The target is a tetratricopeptide repeat protein from Burkholderiales.

Target sequence: MPTHWPAAQAGDHAGALRDAEALTRAHPTRSAGDWFNLGFLLEAAGRLADAEPAFRRALELDPKLDRAWYGLGLTLIRLHRFDDAVVALRRNTELQPMSPYGWYQLARVHMDRHEPDETLRIIRHLKGFEPKVAAQLERETGLQA

Starting minibinder sequence: SDVDFSALDLDEDDSSDEALEDFAWRLHQVVQFLADAGLDETEELRAAVERFLKKKPSAAQLQDVIVSLRSGGPQFNEVADLAKAYLEAQ

Folding the sequences together gives this model.
């Protein structure tokens, strides 16, 4: 008899994901937060093609949900859809201008798009309120703002 | 530390479900940043998660934190296993 029965462990993420899928299926227009949570769990599970429509549904219900724009942007980066990722991350940075994480991801996407001048603008901007993140970008990219 | 961890601050007086769920999301952002930047800030993440655990989070809140940590890659599994051990002790 295997003593290794942490089926709860193996199913913890899968159970949460099943519950989130069932909730959004049963109540598809009730809550942007429900669709955001589904997108988050799918993205974390690496189910990127499924995560994108969940985040977009959240944004249909609440276009000002900054964390859904960020989650969508991150998903699109991982799908190597950098043009679309820029759009999502710009929306996130407009909604959360003092958070460094949207700016950081946007700066990296601009490097992936061979747009170092855009990255330099972001580094200069970050120096005003998150100098440690700006310095990290300078180290990663070799750019000096 | 090269990273400002203020995004992971928890108000000592706030143990609401909203605050703890927001923590899991903020942790996801920090973890993705650390993974992308190639930074090893395991001690700072552990300290933040230990502060979160002192809030006696629900199983669902714990699972969200575990998911956030594992999403950044295996280097964060040590901290994720800390949260998982707490969950299993419930």
């Amino acid at each position: 008899m295997p003593t290794h029965w942490p089926a709860a462990q193996a199913g913890d993420h899968a159970g949460a994901l099943r519950d989130a899928e069932a909730l959004t299926r049963a109540h598809p227009t009730r809550s942007a937060g429900d669709w955001f949570n589904l997108g988050f769990l799918l993205e974390a599970a690496g189910r990127l093609a499924d995560a994108e429509p969940a985040f977009r549904r959240a944004l249909e219900l609440d276009p000002k949900l900054d964390r859904a724009w960020y989650g969508l942007g991150l998903t699109l980066i991982r799908l190597h859809r950098f043009d679309d990722a820029v759009v999502a991350l710009r929306r996130n940075t407009e909604l959360q201008p003092m958070s460094p994480y949207g700016w950081y991801q946007l700066a990296r996407v601009h490097m992936d798009r061979h747009e170092p001048d855009e990255t330099l603008r972001i580094i200069r901007h970050l120096k005003g309120f998150e100098p440690k993140v700006a310095a990290q970008l300078e180290r990663e990219t070799g750019l000096q703002a | 530390s090269d990273v400002d961890f203020s995004a992971l601050d928890l108000d000592e007086d706030d143990s609401s479900d909203e605050a703890l769920e927001d923590f899991a999301w903020r942790l996801h952002q920090v973890v993705q940043f650390l993974a992308d930047a190639g930074l090893d800030e395991t001690e700072e993440l552990r300290a933040a998660v230990e502060r979160f655990l002192k809030k006696k989070p629900s199983a669902a809140q714990l699972q969200d934190v575990i998911v956030s940590l594992r999403s950044g890659g295996p280097q964060f599994n040590e901290v994720a296993d800390l949260a998982k051990a707490y969950l299993e002790a419930q």

All structures and outcomes described here were computed, and none was measured in an experiment.

## Round 1: V67L

V67L, in the binder's helix 3, was predicted to leave binding about the same. Valine had rested against target H13 and L41, while the longer leucine kept L41 and traded H13 for A44. The contact moved with no evident benefit, and the starting design remained the parent.

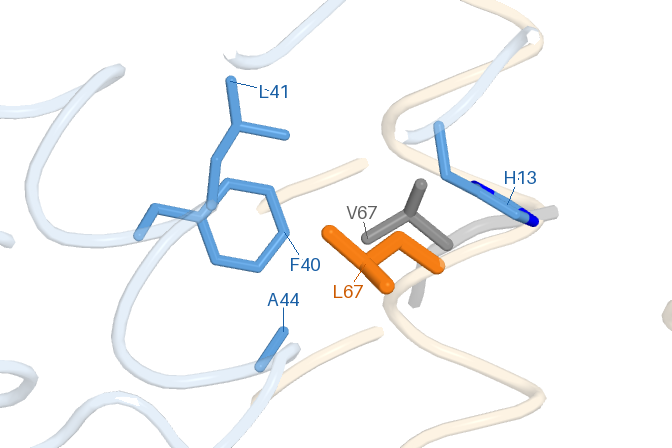
V67L beside target H13, F40, L41 and A44, with the old side chain gray, the new one orange and target residues blue. Here and below, any dashes link polar atoms that lie close in one sampled model; the text follows the consensus of the predictions, so the two can differ.

## Round 2: F33N

The helix 1 substitution F33N was predicted to weaken binding greatly and was dropped. Phenylalanine had nestled among target Y101, Y104, V133 and Q136. The variant could not be placed reliably on the target, so its contacts are unknown. A small polar amide probably could not replace the ring in this largely nonpolar site.

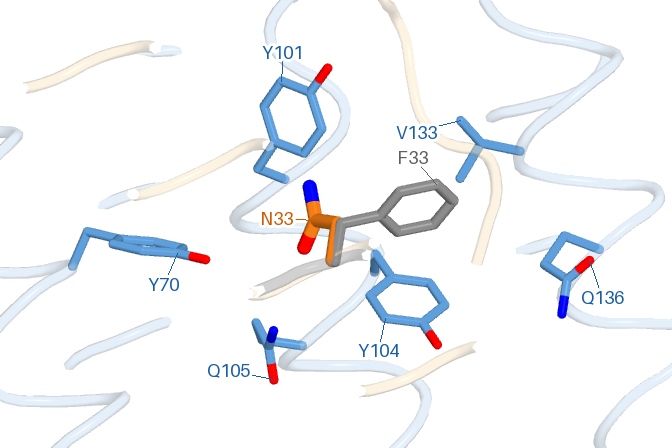
F33N laid onto the parent's pose, with target Y101, Y104, V133 and Q136.

## Round 3: F33E

F33E was also expected to give a much weaker binder, and phenylalanine stayed. Again, no dependable bound arrangement emerged. Glutamate would remove the ring from target Y101, Y104 and V133 and put a charge in its place, which is usually costly where water is excluded.

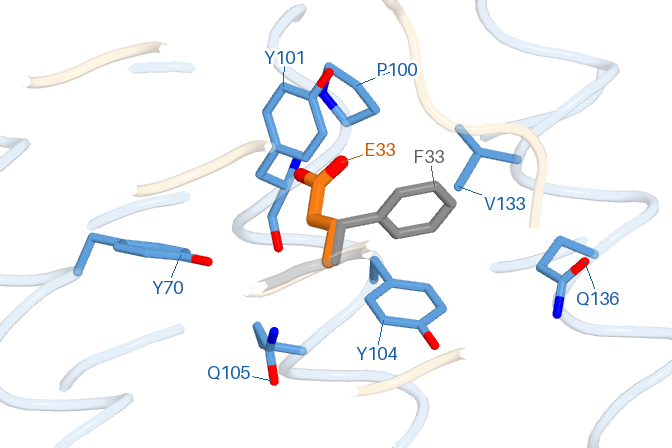
F33E overlaid on the parent's pose, near target Y101, Y104, V133 and Q136.

## Round 4: V67E

Back in helix 3, V67E weakened predicted binding and was not kept. Glutamate still lay against target H13 and formed a hydrogen bond to it, but lost valine's contact with L41. Since the tolerated leucine had retained L41, nonpolar packing there seemed more valuable than the new hydrogen bond.

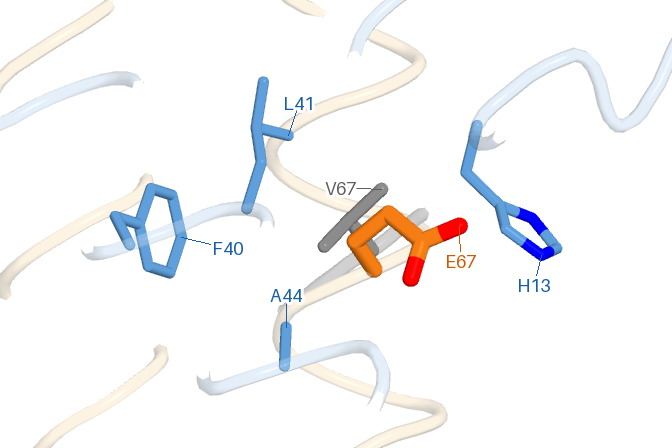
V67E with target H13, F40, L41 and A44.

## Round 5: Q32W

With Q32W in helix 1, the design was expected to bind about as well as the parent, which was retained. Glutamine had only grazed target Y70, L74 and Q105. Tryptophan packed against target L74 and R78, and binder V67 gained contact with target F40. The contacts do not explain why this extra packing brought no benefit.

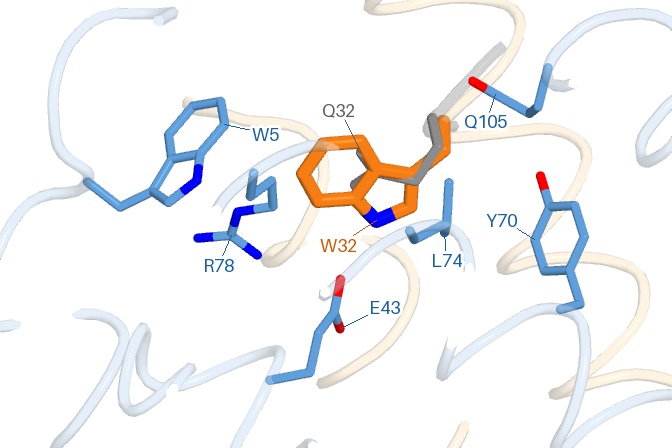
Q32W among target Y70, L74, R78 and Q105.

## Round 6: S68F

S68F, in helix 3, was predicted to weaken binding and was set aside. Phenylalanine leaned on target F40, which serine had scarcely reached. However, binder H28 lost its hydrogen bond to target E43, and binder A37 its backbone hydrogen bond to target Y104. The bulky ring may have shifted how the binder sat.

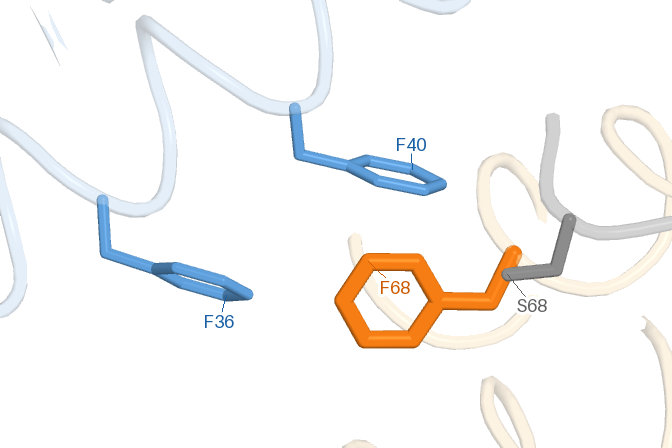
S68F next to target F36 and F40.

## Round 7: D64L

D64L, also in helix 3, was predicted to strengthen binding, and this variant became the parent. Aspartate had made only glancing contact with target F40 and L41, whereas leucine packed against both. Binder Q63 also gained contact with target A16, although the backbone hydrogen bond between binder A37 and target Y104 was lost. Replacing a carboxylate with a hydrocarbon side chain probably suited this hydrophobic patch.

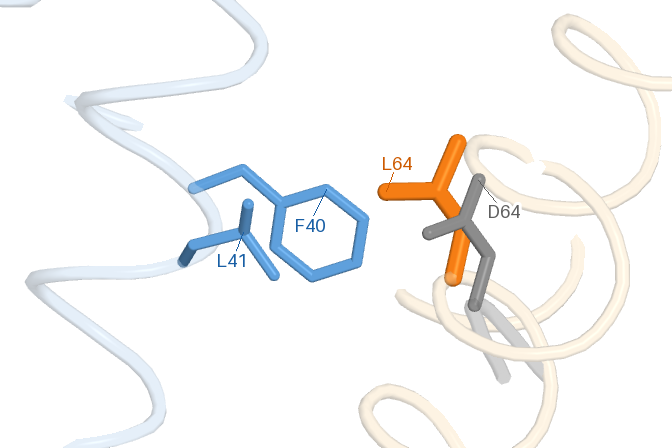
D64L alongside target F40 and L41.

## Round 8: Q29I

Predicted binding was essentially unchanged by Q29I in helix 1, so glutamine stayed. Both side chains lay against target Y70 and Y101, suggesting that the amide was dispensable. Elsewhere, binder F33 lost its packing with target Q136, as did binder V67 with target L41.

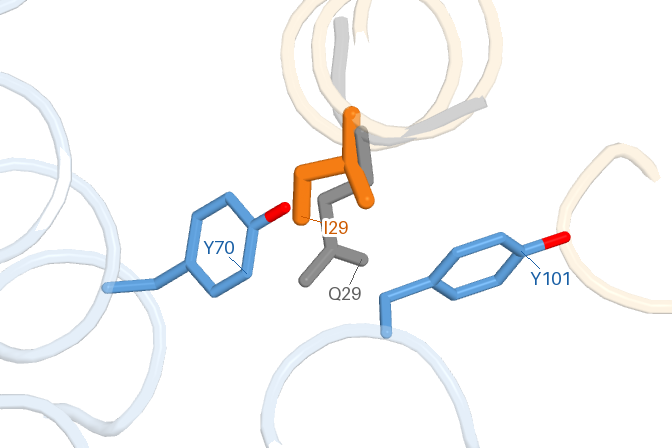
Q29I with target Y70 and Y101.

## Round 9: F33Y

The helix 1 substitution F33Y was expected to make a stronger binder and joined D64L in the parent. Tyrosine touched the same target residues as phenylalanine: Y101, Y104, V133 and Q136. Binder D36 lost a salt bridge with target R108, so the contacts do not account for the gain. The hydroxyl may have suited the site's polar edge, though no new hydrogen bond was seen.

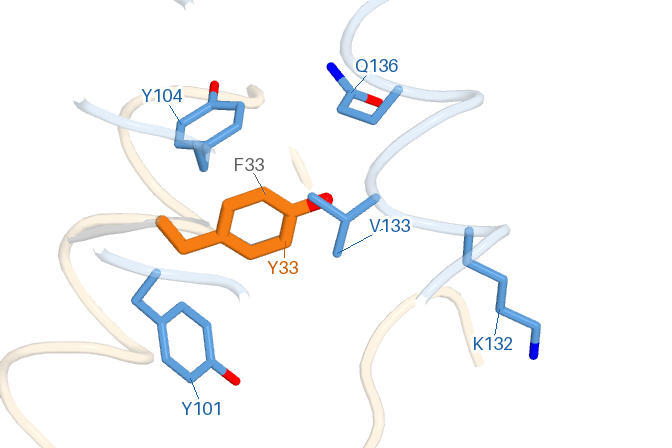
F33Y among target Y101, Y104, K132, V133 and Q136.

## Round 10: D4S

D4S, in the binder's N-terminal loop, made little difference to predicted binding and was not adopted. Aspartate had sat near the similarly charged target E130, while serine only brushed E130 and Y101. Any repulsion it relieved was probably small, perhaps because water screened the charges.

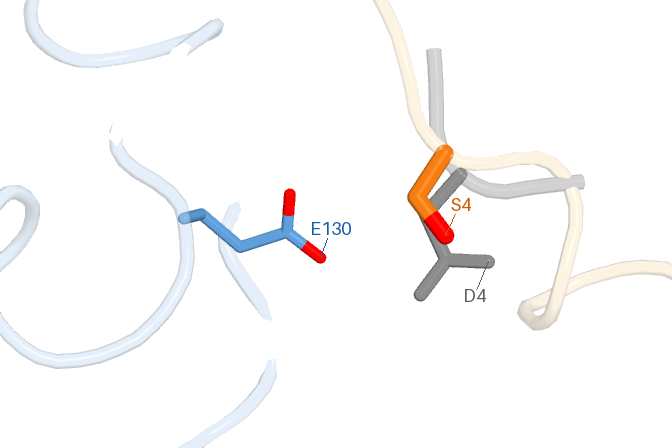
D4S near target E130.

## Round 11: A7K

In the same loop, A7K was expected to yield neither a stronger nor a weaker binder, and the parent stood. Alanine had lightly touched target Y101, and lysine formed a salt bridge with target E130. Together with D4S, this suggested that charge matching around E130 offered little.

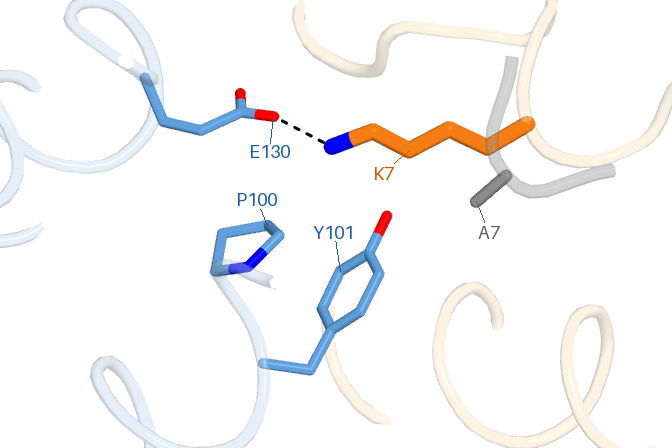
A7K with target P100, Y101 and E130.

## Round 12: H28M

Modelled binding held about level with H28M in helix 1, which was not carried forward. In this parent, histidine packed against target F40. Methionine kept that contact and also reached target Y70. The cost of ordering a flexible side chain may have offset the added packing.

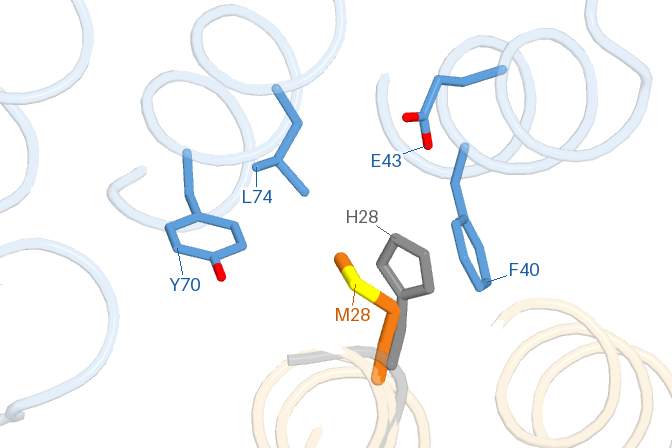
H28M beside target F40, E43, Y70 and L74.

## Round 13: D2N

The loop substitution D2N was predicted to have no appreciable effect on binding, and aspartate stayed. Both residues only skimmed target K132, so removing the negative charge apparently disturbed nothing important.

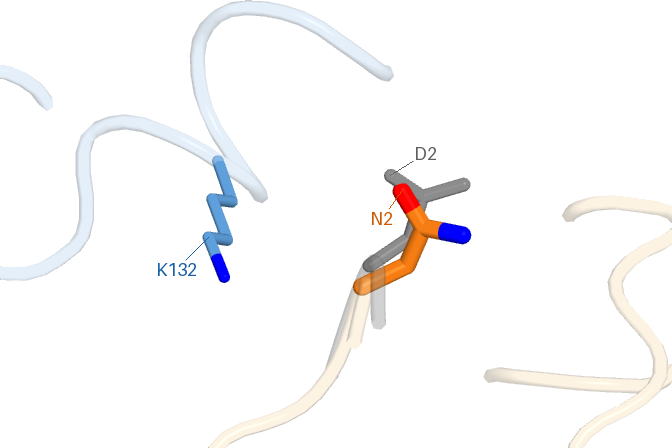
D2N near target K132.

## Round 14: V30I

V30I, in helix 1, gave an expected binding strength close to the parent's and was left out. Isoleucine rested on target Y101 as valine had, and binder W25 regained contact with target F40. There seemed to be room for the extra carbon but little reward for it.

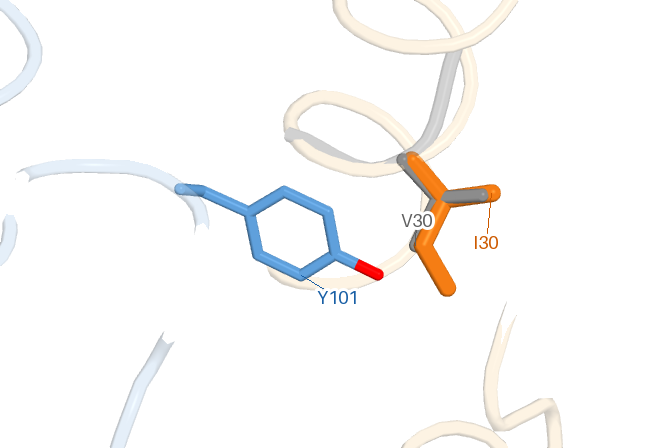
V30I next to target Y101.

## Round 15: Y33M

Y33M, in helix 1, was predicted to weaken binding sharply, so tyrosine was retained. Methionine kept contact with target Y101 and V133 but lost Y104 and Q136. The backbone hydrogen bond between binder A37 and target Q136 also disappeared. Taken with the asparagine and glutamate variants, this suggested that the site needed a broad aromatic ring, with hydrophobicity alone insufficient.

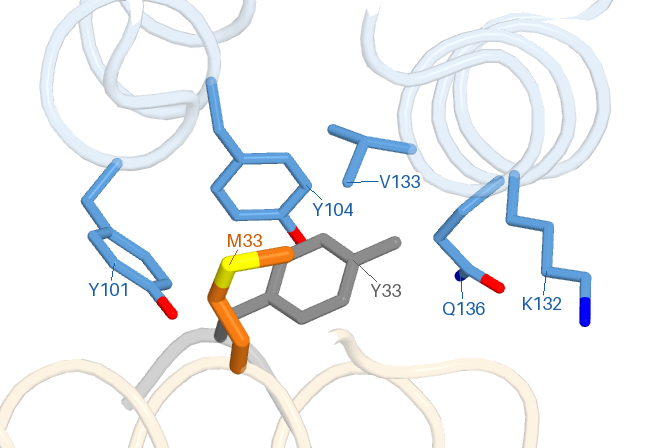
Y33M among target Y101, Y104, V133 and Q136.

## Round 16: S71K

S71K, in helix 3, was predicted to strengthen binding and was added to the parent. Serine had hardly reached target A44. Lysine packed against it and formed a salt bridge with target E43, while binder Q32 settled against target L74. The long side chain probably supplied both nonpolar contact and a complementary charge, enough to outweigh its proximity to the positive target R78.

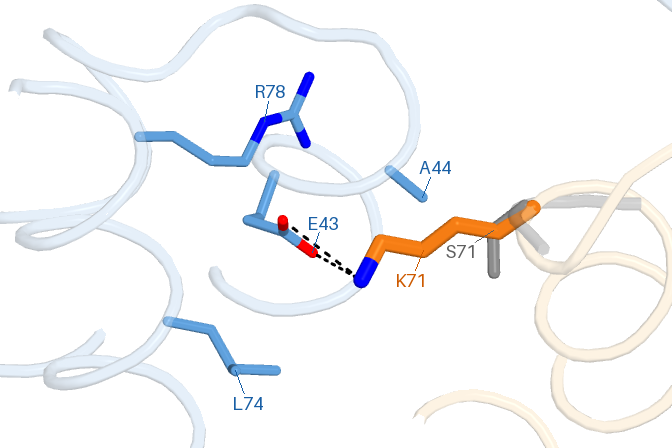
S71K with target E43, A44, L74 and R78.

## Round 17: A37V

A37V, in helix 1, left predicted binding much as it was and was not kept. Valine preserved alanine's packing against target Q136 and added Y104, but the backbone hydrogen bond to Q136 was lost. Binder D36 regained its salt bridge with target R108, while binder Y33 lost contact with Q136. These changes may have cancelled out.

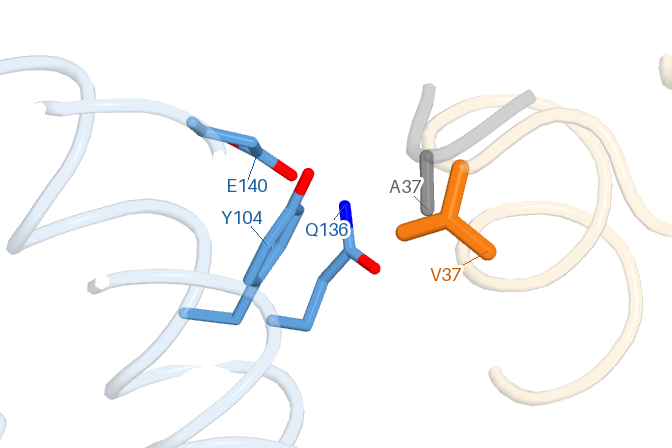
A37V beside target Y104, Q136 and E140.

## The resulting design

The best design carried F33Y/D64L/S71K and was expected to be a much stronger binder than the starting design, with a confidently predicted interface.

Final sequence: SDVDFSALDLDEDDSSDEALEDFAWRLHQVVQYLADAGLDETEELRAAVERFLKKKPSAAQLQLVIVSLRKGGPQFNEVADLAKAYLEAQ

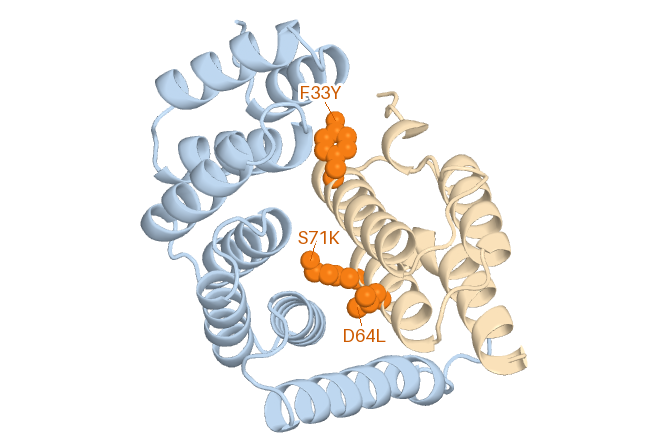
The whole final complex, with the target pale blue, the binder pale orange and the F33Y/D64L/S71K side chains as orange spheres.

## What this target wants from a binder

The predictions favored an aromatic ring at binder position 33, set against target Y101, Y104, V133 and Q136, with tyrosine ahead of phenylalanine. This was the most sensitive position tested. Elsewhere on helix 1, binder W25 lay against target F36, R67 and Y70, and binder D36 engaged target Y104, Q105 and R108. Neither was varied, so their preferences remain unknown.

On helix 3, the predictions favored aliphatic side chains over target F40 and L41: leucine at binder position 64, and valine or leucine at 67. They also favored lysine at 71, within reach of target E43 and A44.

The choices to avoid, according to the predictions, were nonaromatic residues at binder position 33, glutamate at 67 and phenylalanine at 68. Charge changes in the binder's N-terminal loop brought no predicted gain, nor did more hydrophobic side chains at 28, 29, 30, 32 and 37, even when they added contacts.